# Side-chain changes in a minibinder directed at cytidine deaminase

The target was cytidine deaminase, represented by this sequence, which may cover only one domain: MGKLMSLTDADCEKLLAAAVQASAHAYAPYSRYKVGAALLSADGRIFSGCNVENENIGSGICAERTAVVKAISEGATNFVACAVACATDFRCYPCGLCRQFLSEFGAGLIIIVREENGYSIKTIGELLPKP

The starting design was an 89-residue helical minibinder: GSHPNYLSREEIRRMFQELRSLISRARTRGQILKYIHMYKMLVFVIHYKGLMSEEDLRKYHAFLMDLDDRAMRGESKEELLRFIDELIQ

The two are predicted to dock like this:
Amino acid sequence: MGKLMSLTDADCEKLLAAAVQASAHAYAPYSRYKVGAALLSADGRIFSGCNVENENIGSGICAERTAVVKAISEGATNFVACAVACATDFRCYPCGLCRQFLSEFGAGLIIIVREENGYSIKTIGELLPKP
Amino acid sequence: GSHPNYLSREEIRRMFQELRSLISRARTRGQILKYIHMYKMLVFVIHYKGLMSEEDLRKYHAFLMDLDDRAMRGESKEELLRFIDELIQ
Repeated sequence: MGKLMSLTDADCEKLLAAAVQASAHAYAPYSRYKVGAALLSADGRIFSGCNVENENIGSGICAERTAVVKAISEGATNFVACAVACATDFRCYPCGLCRQFLSEFGAGLIIIVREENGYSIKTIGELLPKP
Repeated sequence: GSHPNYLSREEIRRMFQELRSLISRARTRGQILKYIHMYKMLVFVIHYKGLMSEEDLRKYHAFLMDLDDRAMRGESKEELLRFIDELIQ
């Protein structure tokens, strides 16, 4: 029984739009690859984040982590969904490190990404390697 | 390609041979995923510096996305290395 039953198309599009808007603030001077995320907490608040690159490519922080850190710092700890989007037409998808980080907050966390014709939904549990 | 500012075919080949080497020596799936992520970002950096065409960027980014998906599906290290070999052959 999934949280998918509680999210409407309008909810998903709103989160994706927020993710796109957040990507505009990304600090990506090295790759110019700008990613945004919008994290929906159980209390209804939406926390946006963007990627922040470092001169050492491996030392940056992803948009998803930025959104989670902001949410936790504001006292929200129970999450329903996370939308991930780019400013470009490249497909955005959480990397393995971000998948592991997000899984801390429940395997049932819904991940929403833009597709050619709409969007796709999977749980974070579906996106992790099998135990 | 042959474009004066772009990396040569051999230089790109060496870039993917280095990724192959990193994956070959990796001890965990997490390390493999980290290396793949680093190379996904690296191709954008190379393109932004004017050293790779947009066409090649899309090709190599798509390849690296497929490699990432294969690693997440639990394909063996040997299978991942063979997939890279198909690109650099």

The site considered here combined loops and helices of the target. It took in the loop around Tyr30, the loop running through Glu53, Glu55 and Ile57, the helix bearing Gly96, Leu97 and Arg99, and the closing stretch from Glu126 to Pro131. Every structure and every statement about binding came from computational prediction, and none from measurement.

Each variant was built on the best design so far, called the template, and compared with it. The first template was the starting design, which could not be placed on the target with confidence.

## His61Asn

Predicted binding after His61Asn was worse than that of the template. The change replaced an imidazole ring in the binder's third helix with a smaller polar amide. Neither design had a reliable position on the target, so no contact could account for the difference, and His61 was kept.

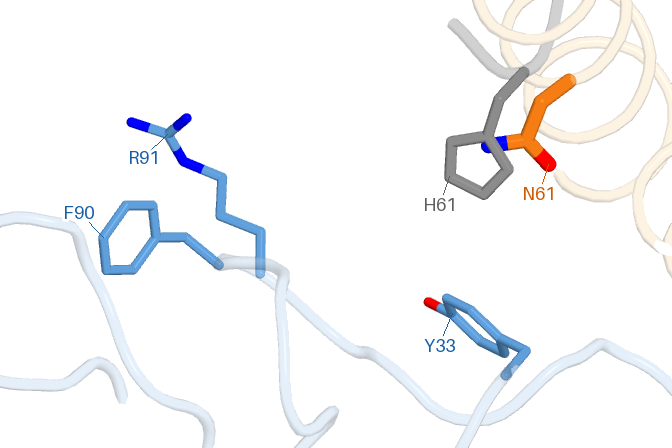
His61Asn is shown with target Tyr33, Phe90 and Arg91, with the old side chain in gray, the new one in orange and the target's residues in blue. Dashes in these pictures mark polar contacts in a single prediction; the text goes by what most predictions agree on, which may be fewer bonds.

## Phe44Asn

The Phe44Asn variant was expected to bind more weakly than the template. It exchanged an aromatic ring in the binder's second helix for a short amide. Burying nonpolar surface commonly drives association, so the loss of the ring may have mattered, although the placement was uncertain both before and after.

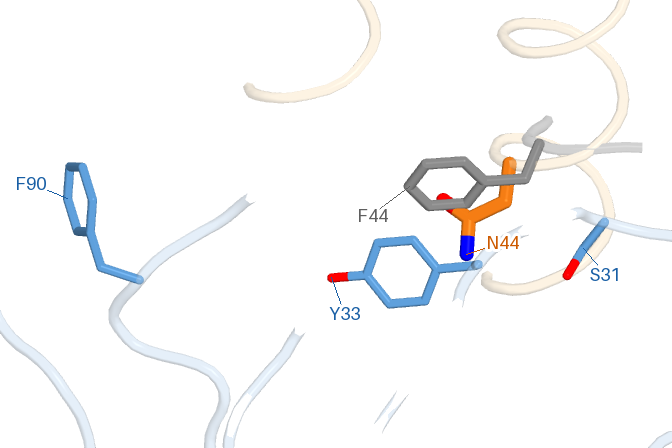
Phe44Asn is shown with target Ser31, Tyr33 and Phe90.

## Leu33Lys

With Leu33Lys, modelled binding suffered. A branched hydrocarbon in the binder's second helix gave way to a flexible, positively charged side chain. Such a charge is costly to bury without a partner, but with neither design dependably docked, this explanation remained conjecture.

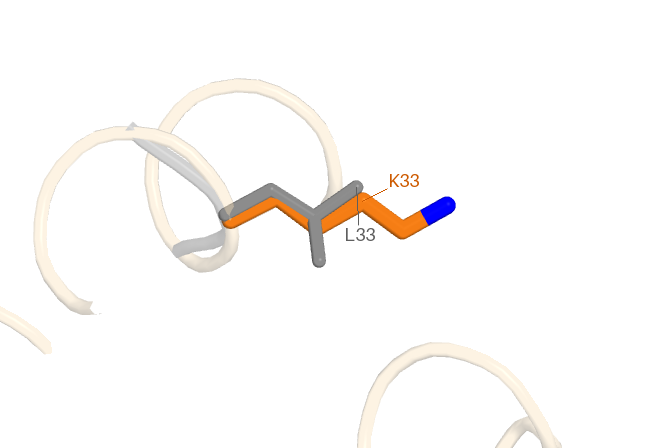
Leu33Lys is shown with the old binder laid onto the new pose and no target residue near enough to draw.

## Met72Arg

After Met72Arg, predicted binding fell below that of the template. This change in the binder's third helix put a long, charged side chain directly beside the existing Arg73. The binder still had no settled position, and the cause could not be traced to any contact.

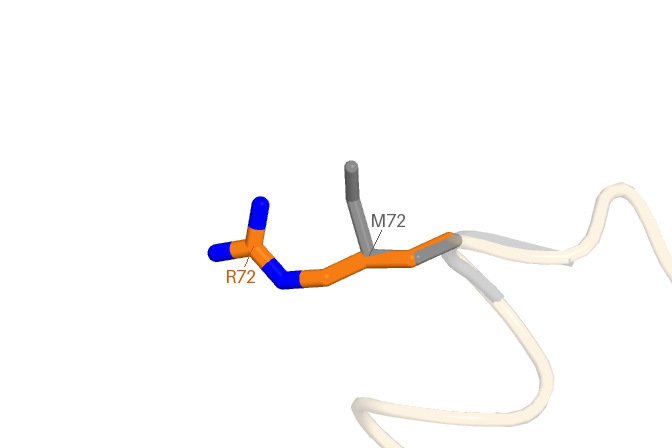
Met72Arg is shown with the old binder overlaid on the new pose and no target residue within drawing range.

## Tyr48Arg

Weaker binding than the template's was expected for Tyr48Arg. Arginine could still donate hydrogen bonds from this position in the second helix, but it traded a broad aromatic face for flexibility and charge. The models were too uncertain to show which property mattered.

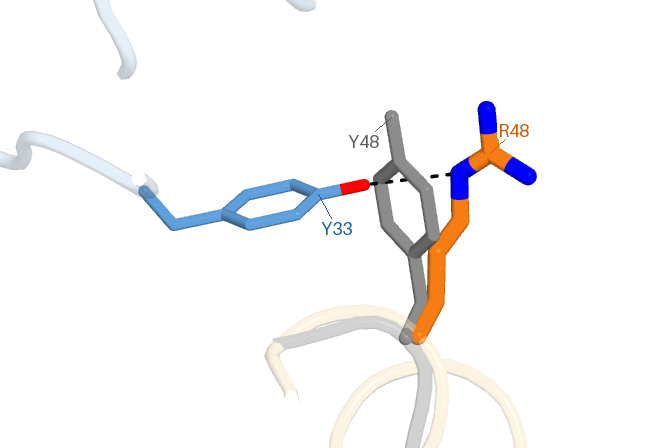
Tyr48Arg is shown with target Tyr33, the old binder having been laid onto the new pose.

## Lys34Asp + Phe44Leu

Computed binding declined with Lys34Asp + Phe44Leu. Both changes lay in the binder's second helix, the first reversing a charge and the second replacing a ring with a smaller aliphatic group. No trustworthy arrangement emerged, and the effects of the two could not be separated.

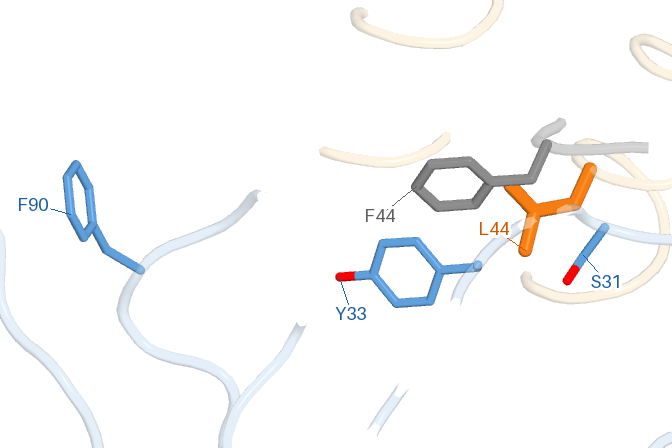
Phe44Leu is shown with target Ser31, Tyr33 and Phe90.

## Arg29Tyr + Phe44Ser

Binding after Arg29Tyr + Phe44Ser was predicted to be poorer than the template's. The second helix gained a ring in place of a positive charge at position 29 and lost one at position 44. The result agreed with the earlier replacements of Phe44, but either change could have been responsible, and docking remained unresolved.

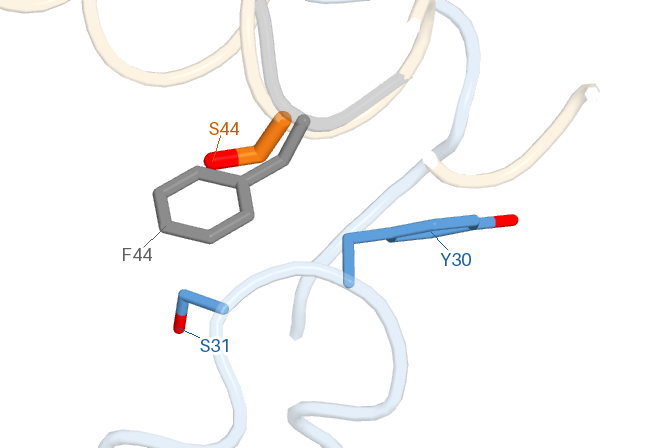
Phe44Ser is shown with target Tyr30 and Ser31, with the old binder superimposed on the new pose.

## Tyr48Leu

The Tyr48Leu variant was expected to bind less well than the template. Leucine kept the position nonpolar while removing both the ring and the hydroxyl. Taken with Tyr48Arg, this suggested that hydrophobicity alone was insufficient here, though no reliable contacts were available to support the idea.

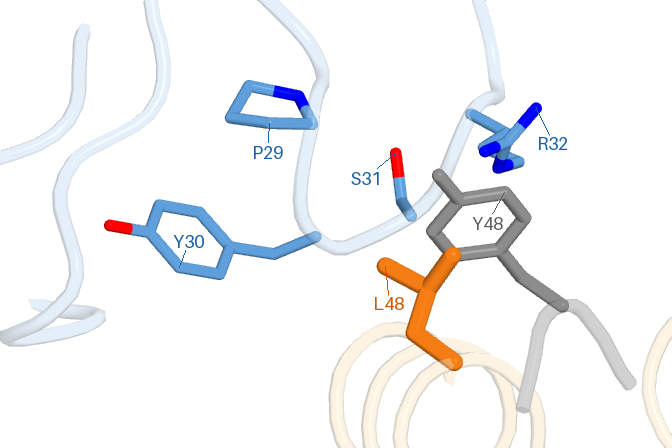
Tyr48Leu is shown with target Pro29, Tyr30, Ser31 and Arg32.

## Arg73Met

With Arg73Met, modelled binding improved. The binder now took up a defined position, in which Met73 of the third helix rested against target Leu127, Leu128 and Pro129. Methionine is long and flexible like arginine but uncharged, which plausibly suited this nonpolar patch. Removing a positive charge near target Arg99 may also have helped. This variant became the template.

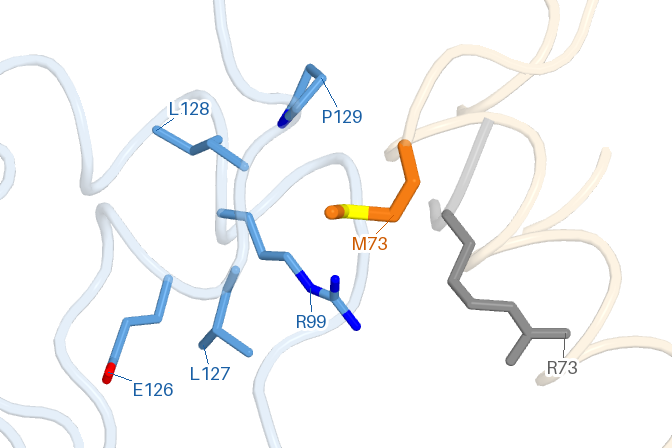
Arg73Met is shown with target Arg99, Glu126, Leu127, Leu128 and Pro129.

## Met38Gly + Met73Ser

Predicted binding after Met38Gly + Met73Ser was worse than that of the new template. Binder Met38, in the second helix, had lain against target Gly58, while Met73 had covered the Leu127 to Pro129 patch. With both side chains cut back, the binder could no longer be placed reliably. Lost packing was a likely cause, and glycine may also have loosened the helix, but neither change was tested alone.

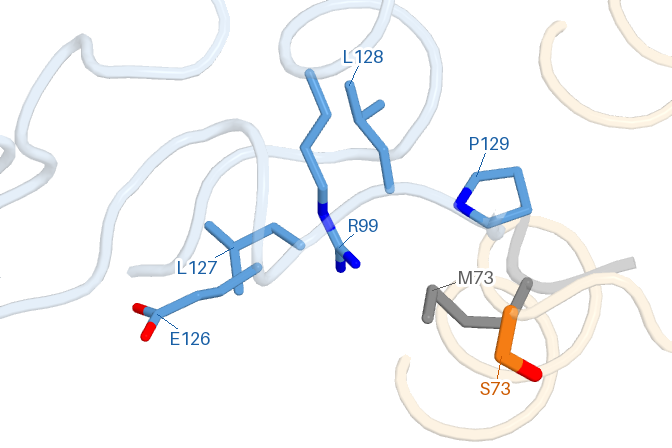
Met73Ser is shown with target Arg99, Glu126, Leu127, Leu128 and Pro129.

## Leu33Ile

The Leu33Ile variant was expected to bind more weakly than the template. Binder Leu33 had sat against target Gly96 and Leu97, whereas the isoleucine design had no dependable position. The two residues share size and nonpolar character, so shape probably mattered. Isoleucine branches closer to the backbone and may have fitted less well against the flat surface that a glycine exposes.

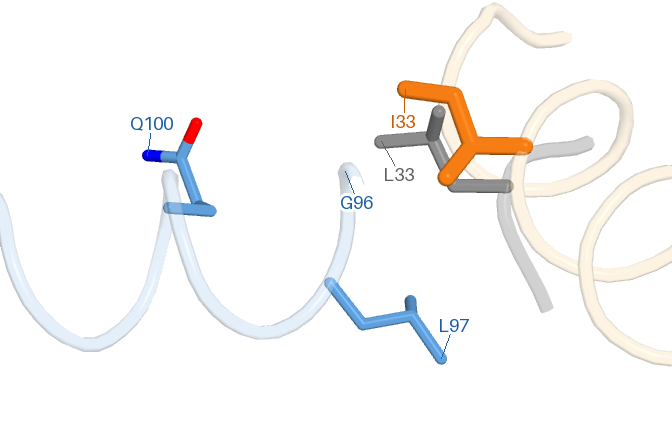
Leu33Ile is shown with target Gly96, Leu97 and Gln100.

## Lys34Met

Computed binding was essentially unaffected by Lys34Met. Binder Lys34 had only grazed target Leu97, and methionine made fuller contact with it, as expected of two nonpolar side chains. Elsewhere, however, binder Met73 lost its contact with target Pro129. The gain and the loss may have cancelled, and the template kept Lys34.

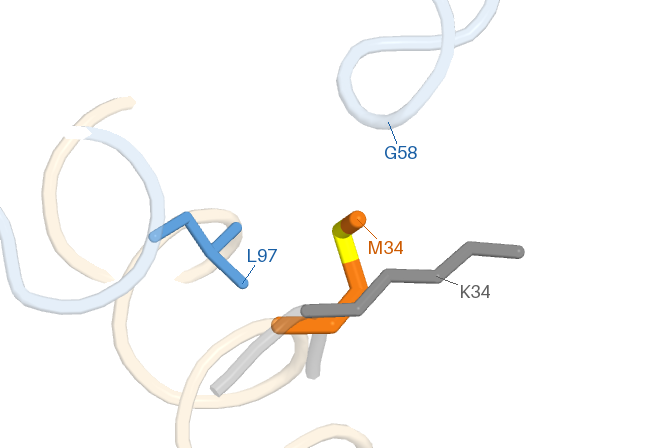
Lys34Met is shown with target Gly58 and Leu97.

## Leu33Glu + Lys34Tyr

After Leu33Glu + Lys34Tyr, predicted binding was far worse than the template's. A carboxylate replaced the leucine that had met target Gly96 and Leu97, and a bulky ring replaced the lysine at the edge of Leu97. The defined binding arrangement disappeared. A charge against nonpolar surface would fit the earlier evidence favoring leucine at position 33, but the tyrosine could also have contributed.

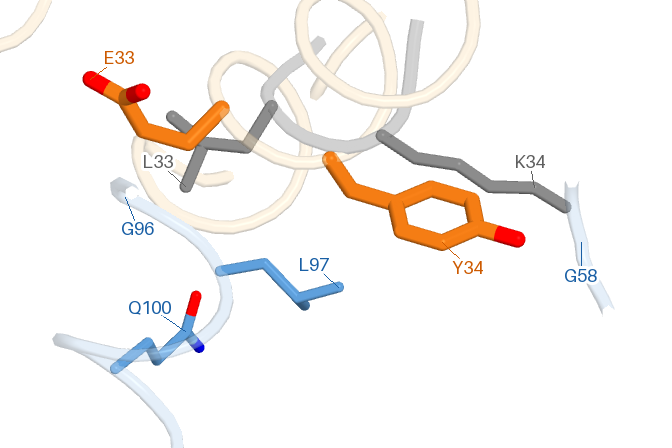
Leu33Glu + Lys34Tyr is shown with target Gly58, Gly96, Leu97 and Gln100.

## Phe44Lys + Tyr48Lys

Much weaker binding than the template's was expected for Phe44Lys + Tyr48Lys. Binder Phe44 had leaned on target Ser31 and Tyr33, while Tyr48 had both lain against and hydrogen-bonded to target Arg32. With lysines in their place, the binder's position became uncertain. Together, the changes removed two rings one helical turn apart and probably brought positive charge near Arg32, either of which could have disfavored this loop.

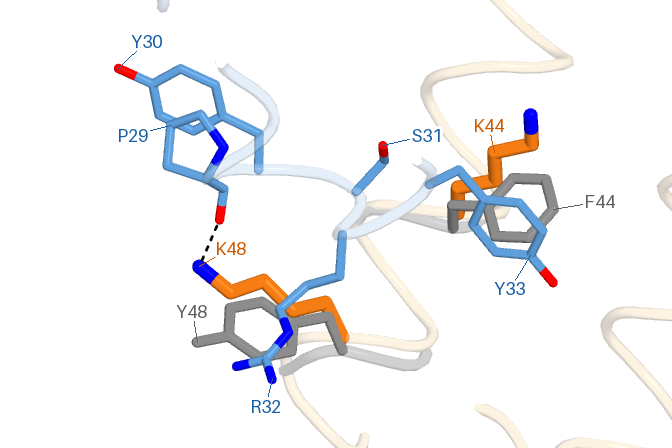
Phe44Lys + Tyr48Lys is shown with target Pro29, Tyr30, Ser31, Arg32 and Tyr33.

## Lys34Gln + Met73Ala

Modelled binding suffered greatly with Lys34Gln + Met73Ala. Binder Lys34 had made only a glancing contact with target Leu97, whereas Met73 had engaged Leu127, Leu128 and Pro129. The variant could not be docked with confidence. Alanine was probably too short to reach that patch, in line with the serine-containing variant, although a contribution from glutamine could not be excluded.

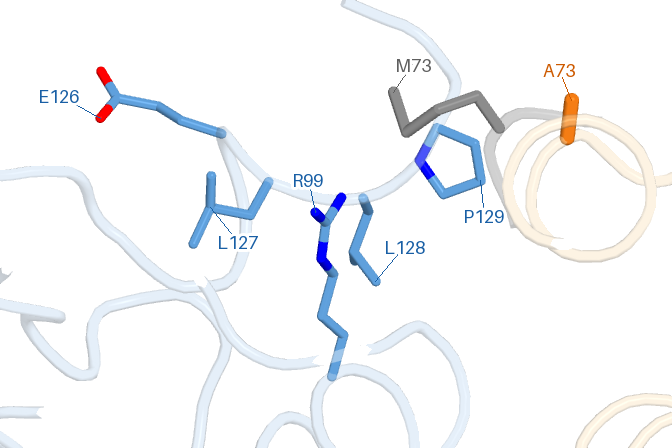
Met73Ala is shown with target Arg99, Glu126, Leu127, Leu128 and Pro129.

## Tyr48Trp

Predicted binding after Tyr48Trp was on par with that of the template. Tryptophan preserved the contact with target Arg32 but not the hydrogen bond that tyrosine had made. Given the results with arginine, leucine and lysine, an aromatic face seemed more important here than the hydroxyl. The larger ring brought no clear advantage, so Tyr48 stayed.

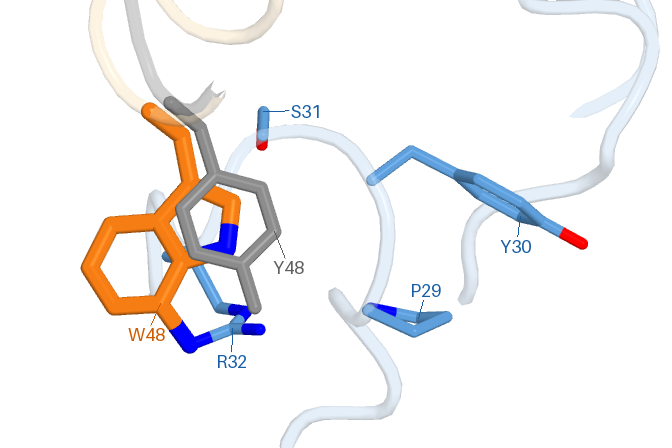
Tyr48Trp is shown with target Pro29, Tyr30, Ser31 and Arg32.

## Gln31Glu + Met72Ser

The Gln31Glu + Met72Ser variant was expected to bind far more strongly than the template. Binder position 31, in the second helix, made no persistent target contact as either glutamine or glutamate. At position 72, methionine had touched target Gly96, whereas serine lay against Arg99.

The interface also shifted elsewhere. Binder Arg29 gained a contact with target Leu128 and a hydrogen bond to the backbone of Pro129, and binder Met38 met target Ile57. In exchange, binder Leu33 left target Leu97, binder Val45 left target Ser31, and binder Tyr48 lost its hydrogen bond to target Arg32.

A smaller residue at position 72 may have let the binder settle differently, which would also fit the poor result with arginine there. The added negative charge at position 31 might have acted indirectly, however, and neither change could be credited alone. Both were carried forward.

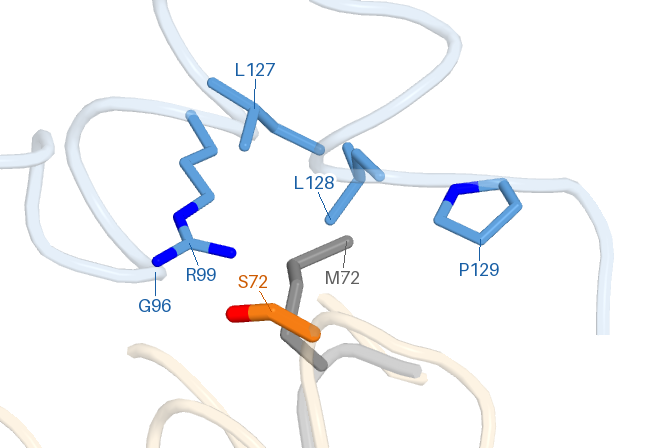
Met72Ser is shown with target Gly96, Arg99, Leu127, Leu128 and Pro129.

## The final design and the preferences of the site

The best design overall carried Gln31Glu + Met72Ser + Arg73Met. Its modelled interface was confident, and its predicted binding was far better than that of the starting design.

Its sequence was: GSHPNYLSREEIRRMFQELRSLISRARTRGEILKYIHMYKMLVFVIHYKGLMSEEDLRKYHAFLMDLDDRASMGESKEELLRFIDELIQ

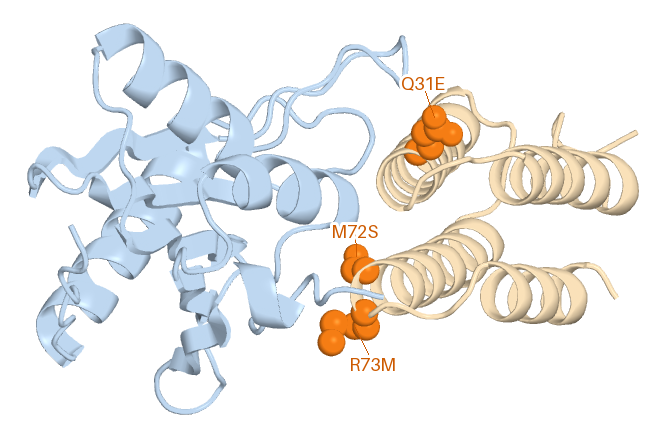
The whole final complex is shown with the target in pale blue, the binder in pale orange and the side chains that differ from the start as orange spheres.

The predictions favored a largely nonpolar face along the binder's second helix. Leu33 met target Gly96, and His37 met target Leu97. Met38, Met41 and Leu42 gathered around target Ile57, with Met41 also reaching Glu53. Further along, binder Phe44 lay against target Tyr30, Ser31 and Tyr33, binder Val45 against target Tyr30 and Glu55, and binder Tyr48 against target Pro29 and Tyr30. The variants pointed to leucine specifically at position 33, phenylalanine at 44 and an aromatic ring at 48.

In the third helix, the predictions favored a long, uncharged side chain at position 73, where methionine covered target Leu127 and Pro129. This was the only improvement traced to a single change. A small residue at position 72 was favored only in combination with Glu31.

Charged residues in the final interface had specific partners. Binder Lys49 formed a salt bridge with target Glu55, and binder Asp69 formed one with target Arg99. Binder Asp68 hydrogen-bonded to the backbone of target Gly96, and binder Arg29 to that of Pro129 while also lying against Leu128 and Pro131. These roles were read from the model and were not isolated by any variant.

The predictions argued against placing charge at binder positions 33, 44, 48 or 73, lengthening position 72 to arginine, shortening Met73 or giving up the aromatic rings, though several of these warnings rested on paired changes or uncertain placements. Overall, they favored well-fitted nonpolar and aromatic side chains across the target's exposed patches, with charged groups where the target offered an opposite charge or a backbone partner.